Client: Which surface does this minibinder cover? The target is a HicB family antitoxin from Bacillota, possibly a single domain of it.

Target sequence: MLISYPALFYYSPKEGGSYYIYFPDLKGSGTQGDSVEEAMFMAGDYLGIVASHMLETGQKLPHRRDINHLSLSEDFPFKDDEEFKDFYDLENSFVSMICVDIEKYFESQKLVKKTLTIPKWSNDLGNRLNLNFSKVLTEAIEKIALK

Starting binder: SSRRLSREELEEIAETLEENIEFIEEAMAKGGISERDYFIMLLQYRRMRNELGDSFPIRREQEIIDEMRAEGKDEAEILKALLEDMYEVVKALL

Modelled complex:
């Protein structure tokens, strides 16, 4: 079950250089990494954990902003502070979509049994198609939760 | 990760948390924390969170944010609560 959100990657040369990662659509402190590769990995992990938590607590995932309308300078949380103009190296900063498989981030992987009744035609069709009914049901629930 | 922090590393984190909690308490008493100081403390918090790994996971951060926002707390109050909760975790590891 794949989800994606845009993230802002601010490179700061201080303390040996790192990327500060900000998700404009998510709550929380964000994350960081010391290379592009580490920052991209940490961003995916952050997104997976935050999104799975929201769904497990009955929250809806936030509206995703259009990445083409994000600006490193305009969407920086502290853009009005002149002292922060030199904190980031914008030439090495970037915006990227972050994609993650959210299913692996849910806290409970424990299987439970559900007894269900379905129409005979639906059962017979599923059997002819060699469907895994539990997997189909799980995927349907996931799609509904992400709408 | 299975990496454990040394006692020295935990003591350094605890000292930093104590200093940051005291700083934010004093700033709030004087009318608030500047955006610059808030951002610097947030970066320090994130570094310590990453070092603690599974001992202070991002999910715990999200739970605190949800609770504090439901109470109408502002961003400085939320950061203070995160620092305080992390301090209690670090103390328990020591």
């Amino acid at each position: 079950m794949l989800i994606s959100y845009p993230a802002l990657f601010y490179y700061s040369p201080k303390e040996g250089g790192s990327y500060y990662i900000y998700f404009p659509d998510l709550k929380g402190s964000g994350t960081q990494g010391d290379s592009v590769e580490e920052a991209m990995f940490m961003a995916g992990d952050y997104l997976g954990i935050v999104a799975s938590h929201m769904l497990e607590t009955g929250q809806k995932l936030p509206h995703r902003r259009d990445i083409n309308h994000l600006s490193l300078s305009e969407d920086f949380p502290f853009k009005d502070d002149e002292e922060f103009k030199d904190f980031y190296d914008l030439e090495n900063s970037f915006v990227s979509m972050i994609c993650v498989d959210i299913e692996k981030y849910f806290e409970s992987q424990k299987l439970v049994k559900k007894t269900l009744t379905i129409p005979k035609w639906s059962n017979d069709l599923g059997n002819r198609l060699n469907l895994n009914f539990s997997k189909v049901l799980t995927e349907a629930i996931e799609k509904i939760a992400l709408k | 990760s299975s990496r454990r922090l040394s006692r020295e590393e935990l003591e350094e984190i605890a000292e930093t948390l104590e200093e940051n909690i005291e700083f934010i308490e004093e700033a709030m008493a004087k009318g608030g924390i500047s955006e610059r100081d808030y951002f610097i403390m947030l970066l320090q918090y994130r570094r310590m969170r990453n070092e603690l790994g599974d001992s202070f996971p991002i999910r715990r951060e999200q739970e605190i944010i949800d609770e504090m926002r439901a109470e109408g707390k502002d961003e400085a109050e939320i950061l203070k609560a995160l620092l305080e909760d992390m301090y209690e975790v670090v103390k328990a590891l020591l």

Consultant: It covers an aromatic patch, a loop running into a strand, and a helix face. Binder helix 2 lies against target Y20, F78 and F87 and the stretch from S29 to Q32. Binder helix 3 meets target K27 to S29 and the helix bearing I49 and H53. Every structure and binding outcome here is computed, not measured.

Client: True or false: relative to the starting design, our first incumbent, E35Y would favor binding.

Consultant: False; it is predicted to disfavor binding heavily. Binder E35, in helix 2, rests against target F78, near the like charge of D81. Tyrosine would remove that repulsion, yet the variant has no reliable docked position. The ring may be too bulky here.

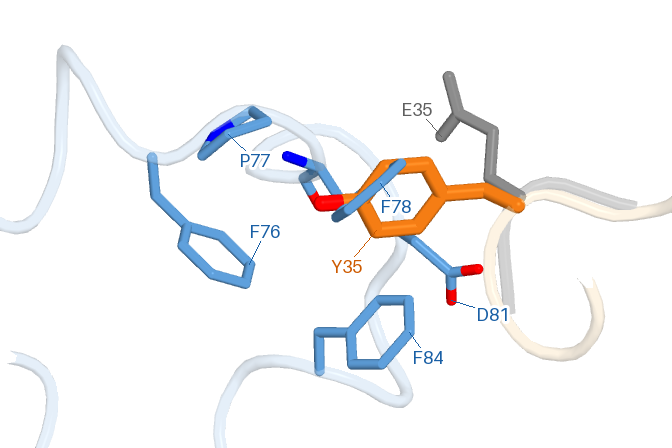
E35Y laid onto the earlier pose, with the old side chain gray, the new one orange, and target residues including F78, D81 and F84 blue. Dashes in these pictures mark polar contacts in a single prediction; the discussion ignores those that don't recur across predictions.

Client: Assuming the variant with N50T and Q62L were built, would it beat the incumbent?

Consultant: Most likely, yes, and both edits carry forward. In helix 3, binder Q62 hydrogen-bonds to the target's K27 backbone and contacts V50 and H53; leucine gives up the bond and packs against all three. Binder position 50, in helix 2, only grazes the target before and after. Leucine plausibly suits this partly nonpolar spot, but the credit belongs to the pair.

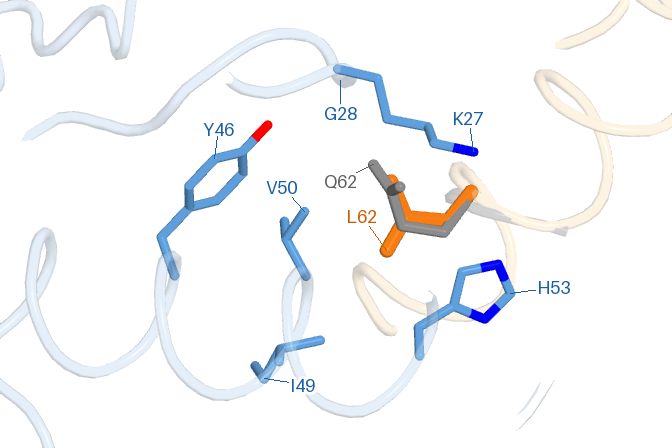
Q62L beside target K27, V50 and H53.

Client: Tell me if E61H compromises binding.

Consultant: Yes, predicted binding is severely compromised. Binder E61, in helix 3, hydrogen-bonds to both the backbone and side chain of target S29, whereas histidine finds no lasting partner. The salt bridge from binder D66 to target K27 also goes. The carboxylate probably pins this loop in a way the ring cannot.

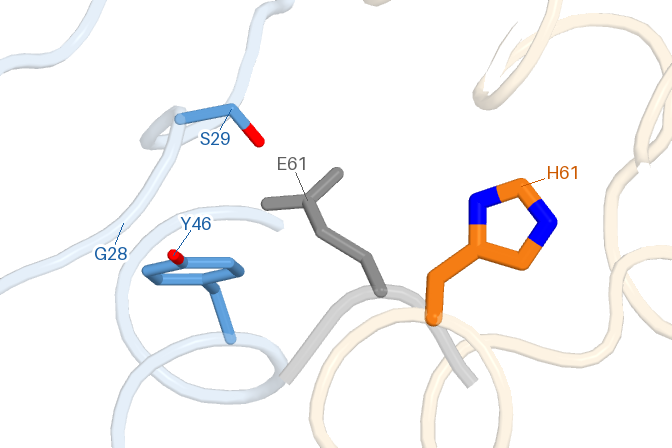
E61H with target G28, S29 and Y46.

Client: True or false: R59K with D66Y would favor binding over the incumbent.

Consultant: False; the computed result is far worse. In helix 3, binder R59 forms salt bridges with target E56 and E107 and hydrogen bonds with S52 and the Y105 backbone. Binder D66 pairs with target K27 and bonds to H53 and Q59. The variant cannot be placed with confidence, so its contacts are unknown, and neither edit takes the blame alone.

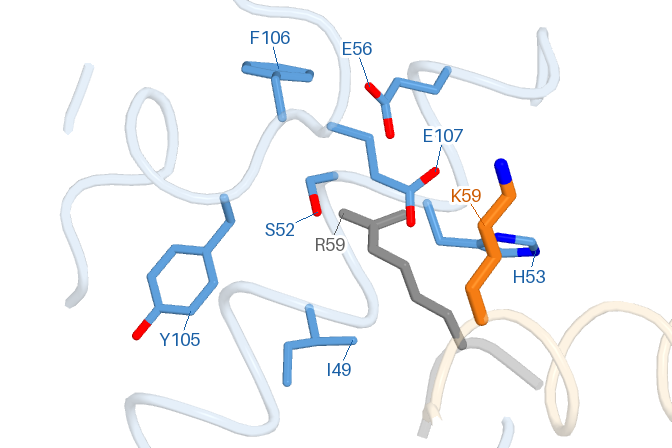
R59K laid onto the earlier pose, near target S52, E56 and E107.

Client: If the R49V variant were built, would it outdo the incumbent?

Consultant: Probably not; it is expected to fall far short. Binder R49 reaches from helix 2 to hydrogen-bond with target S29 and the G30 backbone. Valine's short, nonpolar side chain can make neither bond, which may be why no dependable pose emerges.

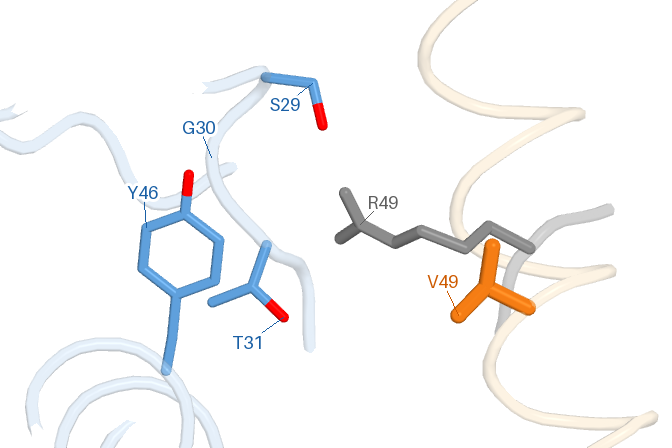
R49V with target S29, G30, T31 and Y46.

Client: Tell me if R36K with D66L compromises binding.

Consultant: Yes, badly, according to the predictions. Binder R36, in helix 2, has a salt bridge to target E83 and leans on F84. Lysine keeps that positive charge, while leucine cannot reproduce binder D66's polar links to target K27, H53 and Q59. The variant's placement is too uncertain to show which change matters.

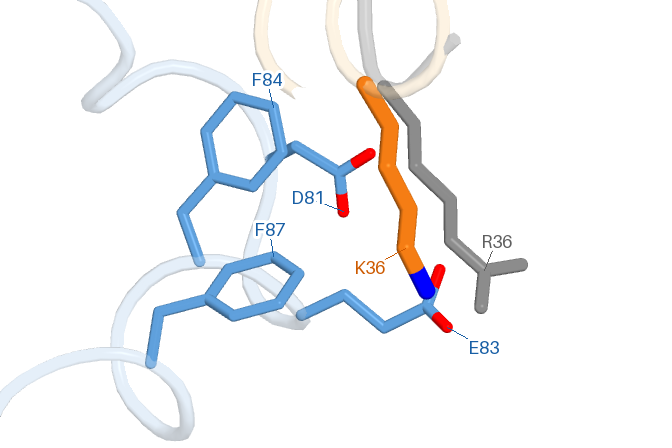
R36K laid onto the earlier pose, near target D81, E83 and F84.

Client: True or false: relative to the incumbent, R46S would favor binding.

Consultant: True; predicted binding improves, and the edit is kept. In the incumbent, R46 of helix 2 lies against target S29 and G30 and bonds to the S29 backbone. Serine bonds to the backbones of both. Elsewhere, binder R36 gains a salt bridge to target D81, though some packing on F78 is lost. A smaller residue seems to fit better against this loop.

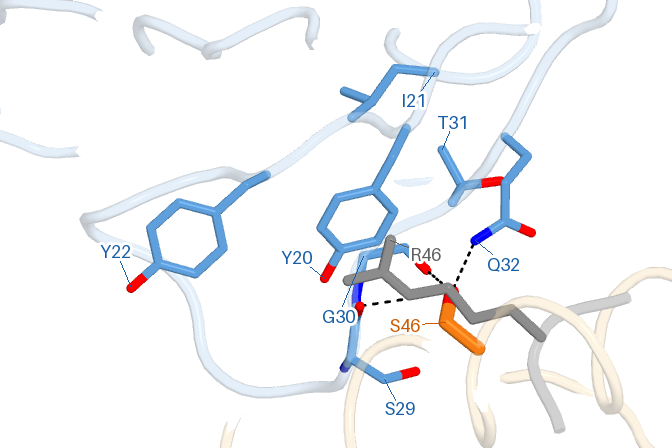
R46S with target Y20, S29, G30 and T31.

Client: Assuming a variant with Y45R and R69K were built, would it beat the incumbent?

Consultant: Probably not; it is modelled as falling short. In helix 2, binder Y45 packs against target S29, and arginine substitutes a hydrogen bond, while binder R49 loses its own bond to that serine. In helix 3, R69 brushes target K27, and lysine holds no steady contact. The arginines at 45 and 49 may compete, though the edits are not separated.

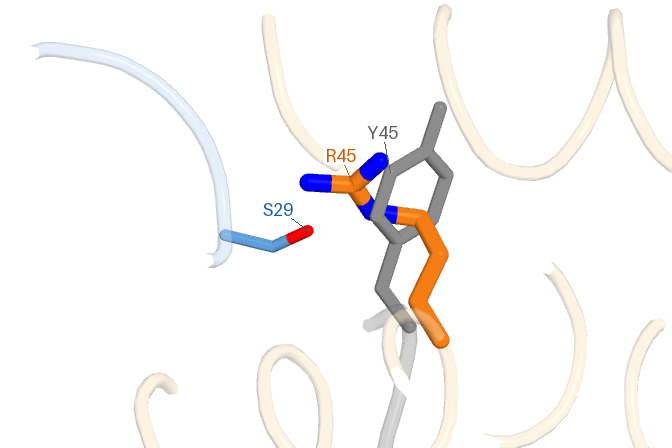
Y45R next to target S29.

Client: Tell me if E61D with L62V compromises binding.

Consultant: Yes, the expected loss is large. Aspartate keeps the bond to the side chain of target S29 but loses the one to its backbone. Valine touches only target H53, where leucine also reaches K27 and V50. Both edits preserve chemical character while shortening the side chain, which suggests that reach matters at one position or both.

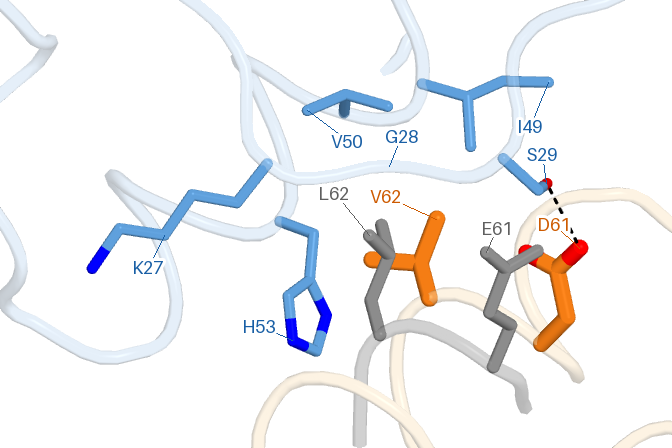
L62V and E61D with target K27, S29, V50 and H53.

Client: True or false: E61F with L62M would improve on the incumbent's binding.

Consultant: False; predicted binding is much weaker. Phenylalanine trades the hydrogen bonds to target S29 for packing against I49, and methionine retains only H53. The whole binder shifts, and its R36 loses the salt bridges to target D81 and E83. Losing the hold on S29 is a plausible cause, although methionine may contribute.

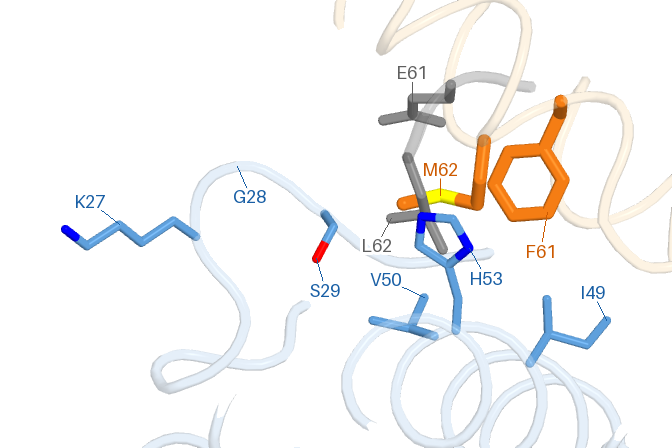
L62M and E61F with target S29, I49 and H53.

Client: Would the E61T variant, if built, beat the incumbent?

Consultant: Probably not; it is computed to trail by a wide margin. Threonine loses glutamate's bonds to target S29 and makes no stable contact in return. With no other contacts changing, this suggests that the loop needs glutamate's length and hydrogen-bond acceptors, which a short hydroxyl side chain cannot replace.

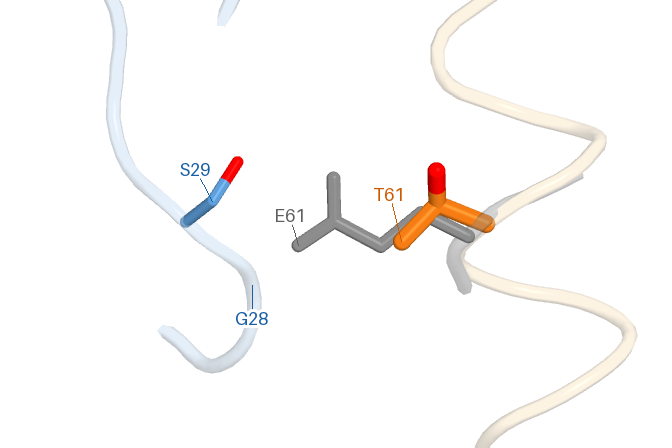
E61T beside target G28 and S29.

Client: Tell me if R59Q compromises binding.

Consultant: No, predicted binding is intact, about level with the incumbent, which stays. Glutamine merely grazes target I49, giving up arginine's links to S52, H53, E56, Y105 and E107. The contacts do not explain why that costs so little. A residue with many partners can evidently still be replaceable.

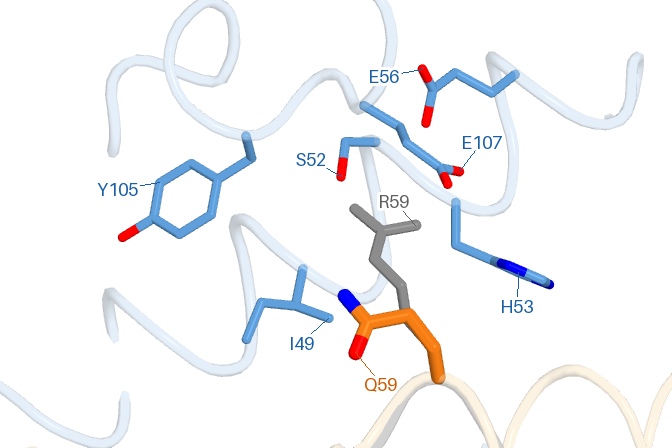
R59Q with target I49, S52, E56 and E107.

Client: True or false: relative to the incumbent, L42K would favor binding.

Consultant: False; modelled binding is essentially unaffected, so leucine stays. Binder L42, in helix 2, sits against target S29. Lysine keeps that contact, presumably through its hydrocarbon stem, and adds a hydrogen bond to the G28 backbone. The bond may only repay the cost of drawing a charge away from water.

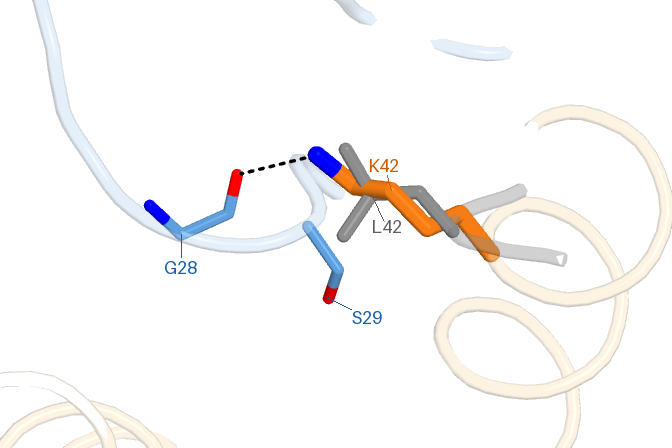
L42K beside target G28 and S29.

Client: Assuming the variant with T50N and R69E were built, would it beat the incumbent?

Consultant: Most likely, yes, and it becomes the incumbent. Binder T50 scarcely reaches target T31 and Q32, whereas the restored asparagine hydrogen-bonds to both. At binder position 69, an arginine skirting the like-charged target K27 becomes a glutamate that forms a salt bridge with it. Both changes make chemical sense, but their shares of the gain are unknown.

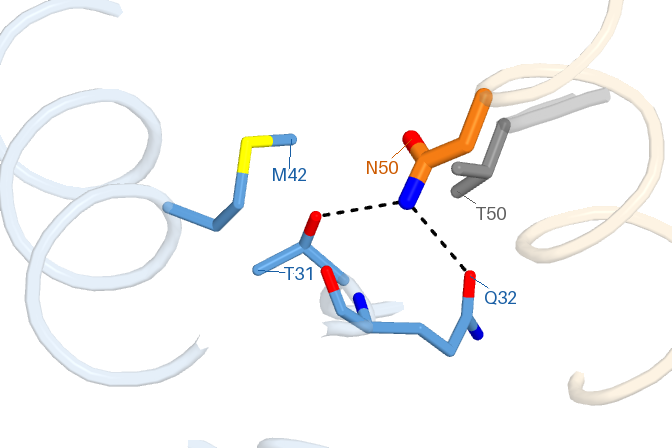
T50N with target T31, Q32 and M42.

Client: Tell me if L43Y with R59K compromises binding.

Consultant: Yes, it is predicted to weaken binding. In helix 2, binder L43 contacts target Y20 and Y88; tyrosine keeps Y20 but swaps Y88 for Q32. Lysine pairs with target E107 and lacks arginine's links to S52, H53, E56 and Y105. Since glutamine is tolerated at binder position 59, the larger tyrosine is a reasonable suspect, but no variant isolates it.

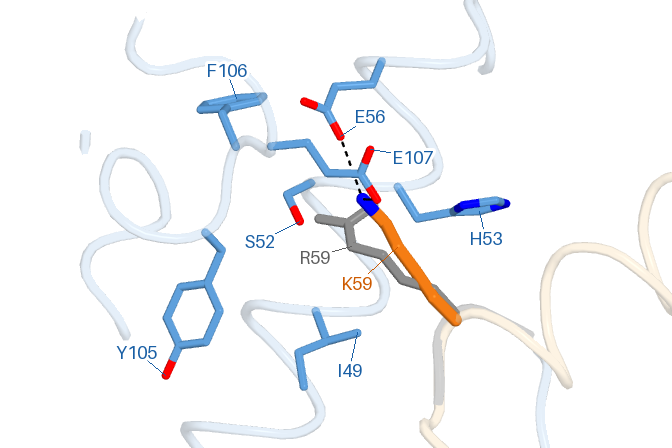
R59K with target S52, H53, E56 and E107.

Client: True or false: R59E would favor binding over the incumbent.

Consultant: False; it is expected to disfavor binding. Glutamate loses arginine's network and only brushes target I49, and binder L62 slips off target K27. Glutamine sheds that network without a penalty, so the likely trouble is a negative charge near target E56 and E107.

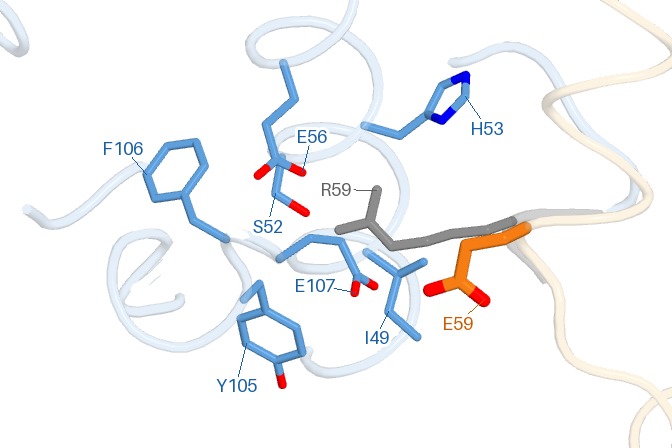
R59E with target I49, E56 and E107.

Client: If the S46V variant were built, would it bind better than the incumbent?

Consultant: Most likely, yes; the predictions favor it, and it is kept. Serine hydrogen-bonds to target Q32 and the backbones of S29 and G30. Valine gives those bonds up and packs against S29 and T31, while binder F39 and L43 gain contact with target F87, and binder R47 with target Q32. A compact, snug fit appears to be worth more here than the hydrogen bonds.

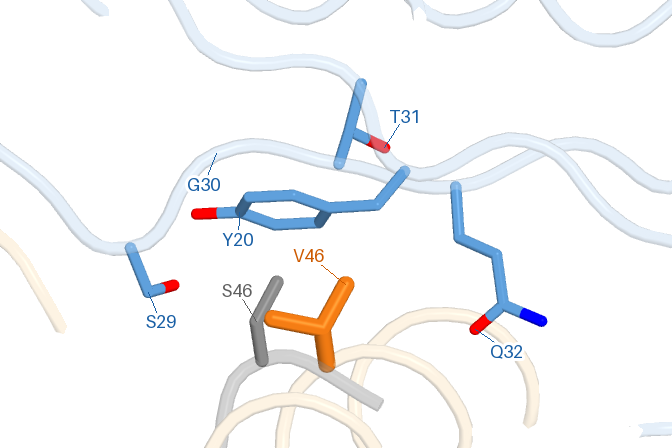
S46V with target S29, G30, T31 and Q32.

Client: Tell me if E35A compromises binding.

Consultant: No, computed binding is about the same, and the incumbent stays. Binder E35 now sits near the like charge of target D80. Alanine removes that repulsion and just skims target F84, while binder R47 loses its contact with target Q32. Glutamate seems dispensable, which fits the idea that tyrosine's problem here is bulk.

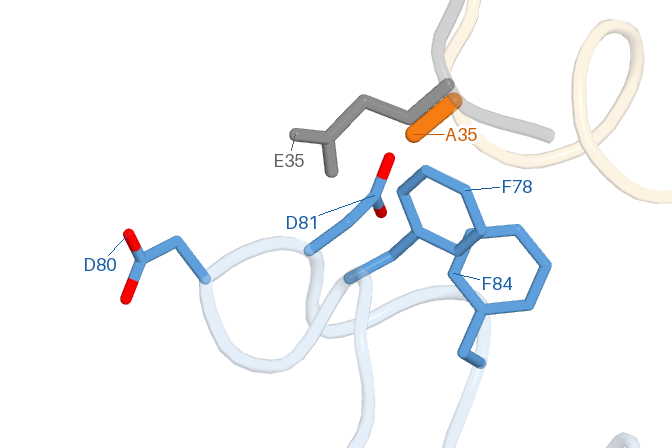
E35A with target F78, D80, D81 and F84.

Client: Which design comes out best overall?

Consultant: The one that differs from the start by R46V, Q62L and R69E, with N50 back in place. Its predicted binding is far better than the starting design's, and its interface is modelled with confidence.

Its sequence: SSRRLSREELEEIAETLEENIEFIEEAMAKGGISERDYFIMLLQYVRMRNELGDSFPIRRELEIIDEMEAEGKDEAEILKALLEDMYEVVKALL

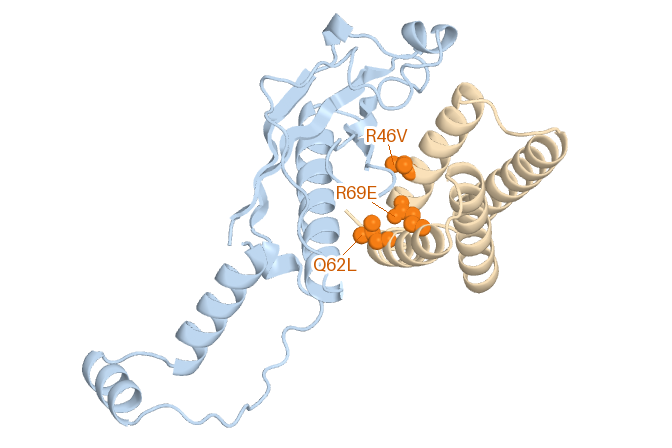
The whole final complex, with the target pale blue, the binder pale orange, and side chains that differ from the start as orange spheres.

Client: So what does this target want from a binder?

Consultant: The predictions favor a polar grip on the target loop around S29, supplied by binder E61 and R49. Every variant that replaces either fares far worse. Nearby, binder position 46 does best with a compact side chain, valine ahead of serine and serine ahead of arginine.

In helix 3, they favor leucine at 62 against target I49, V50 and H53, and acidic residues at 66 and 69 facing target K27. In helix 2, asparagine at 50 bonds to target T31 and Q32. These preferences all come from paired edits, so they are less certain. Binder Y38, F39, L42 and L43 cover the aromatic patch in the best model, though the first two are never varied.

There is some latitude, since alanine at 35, lysine at 42 and glutamine at 59 each leave predicted binding about level. The predictions argue against a bulky ring at 35, a negative charge at 59, and above all any edit that gives up the hydrogen bonds from binder positions 49 and 61 to the target loop.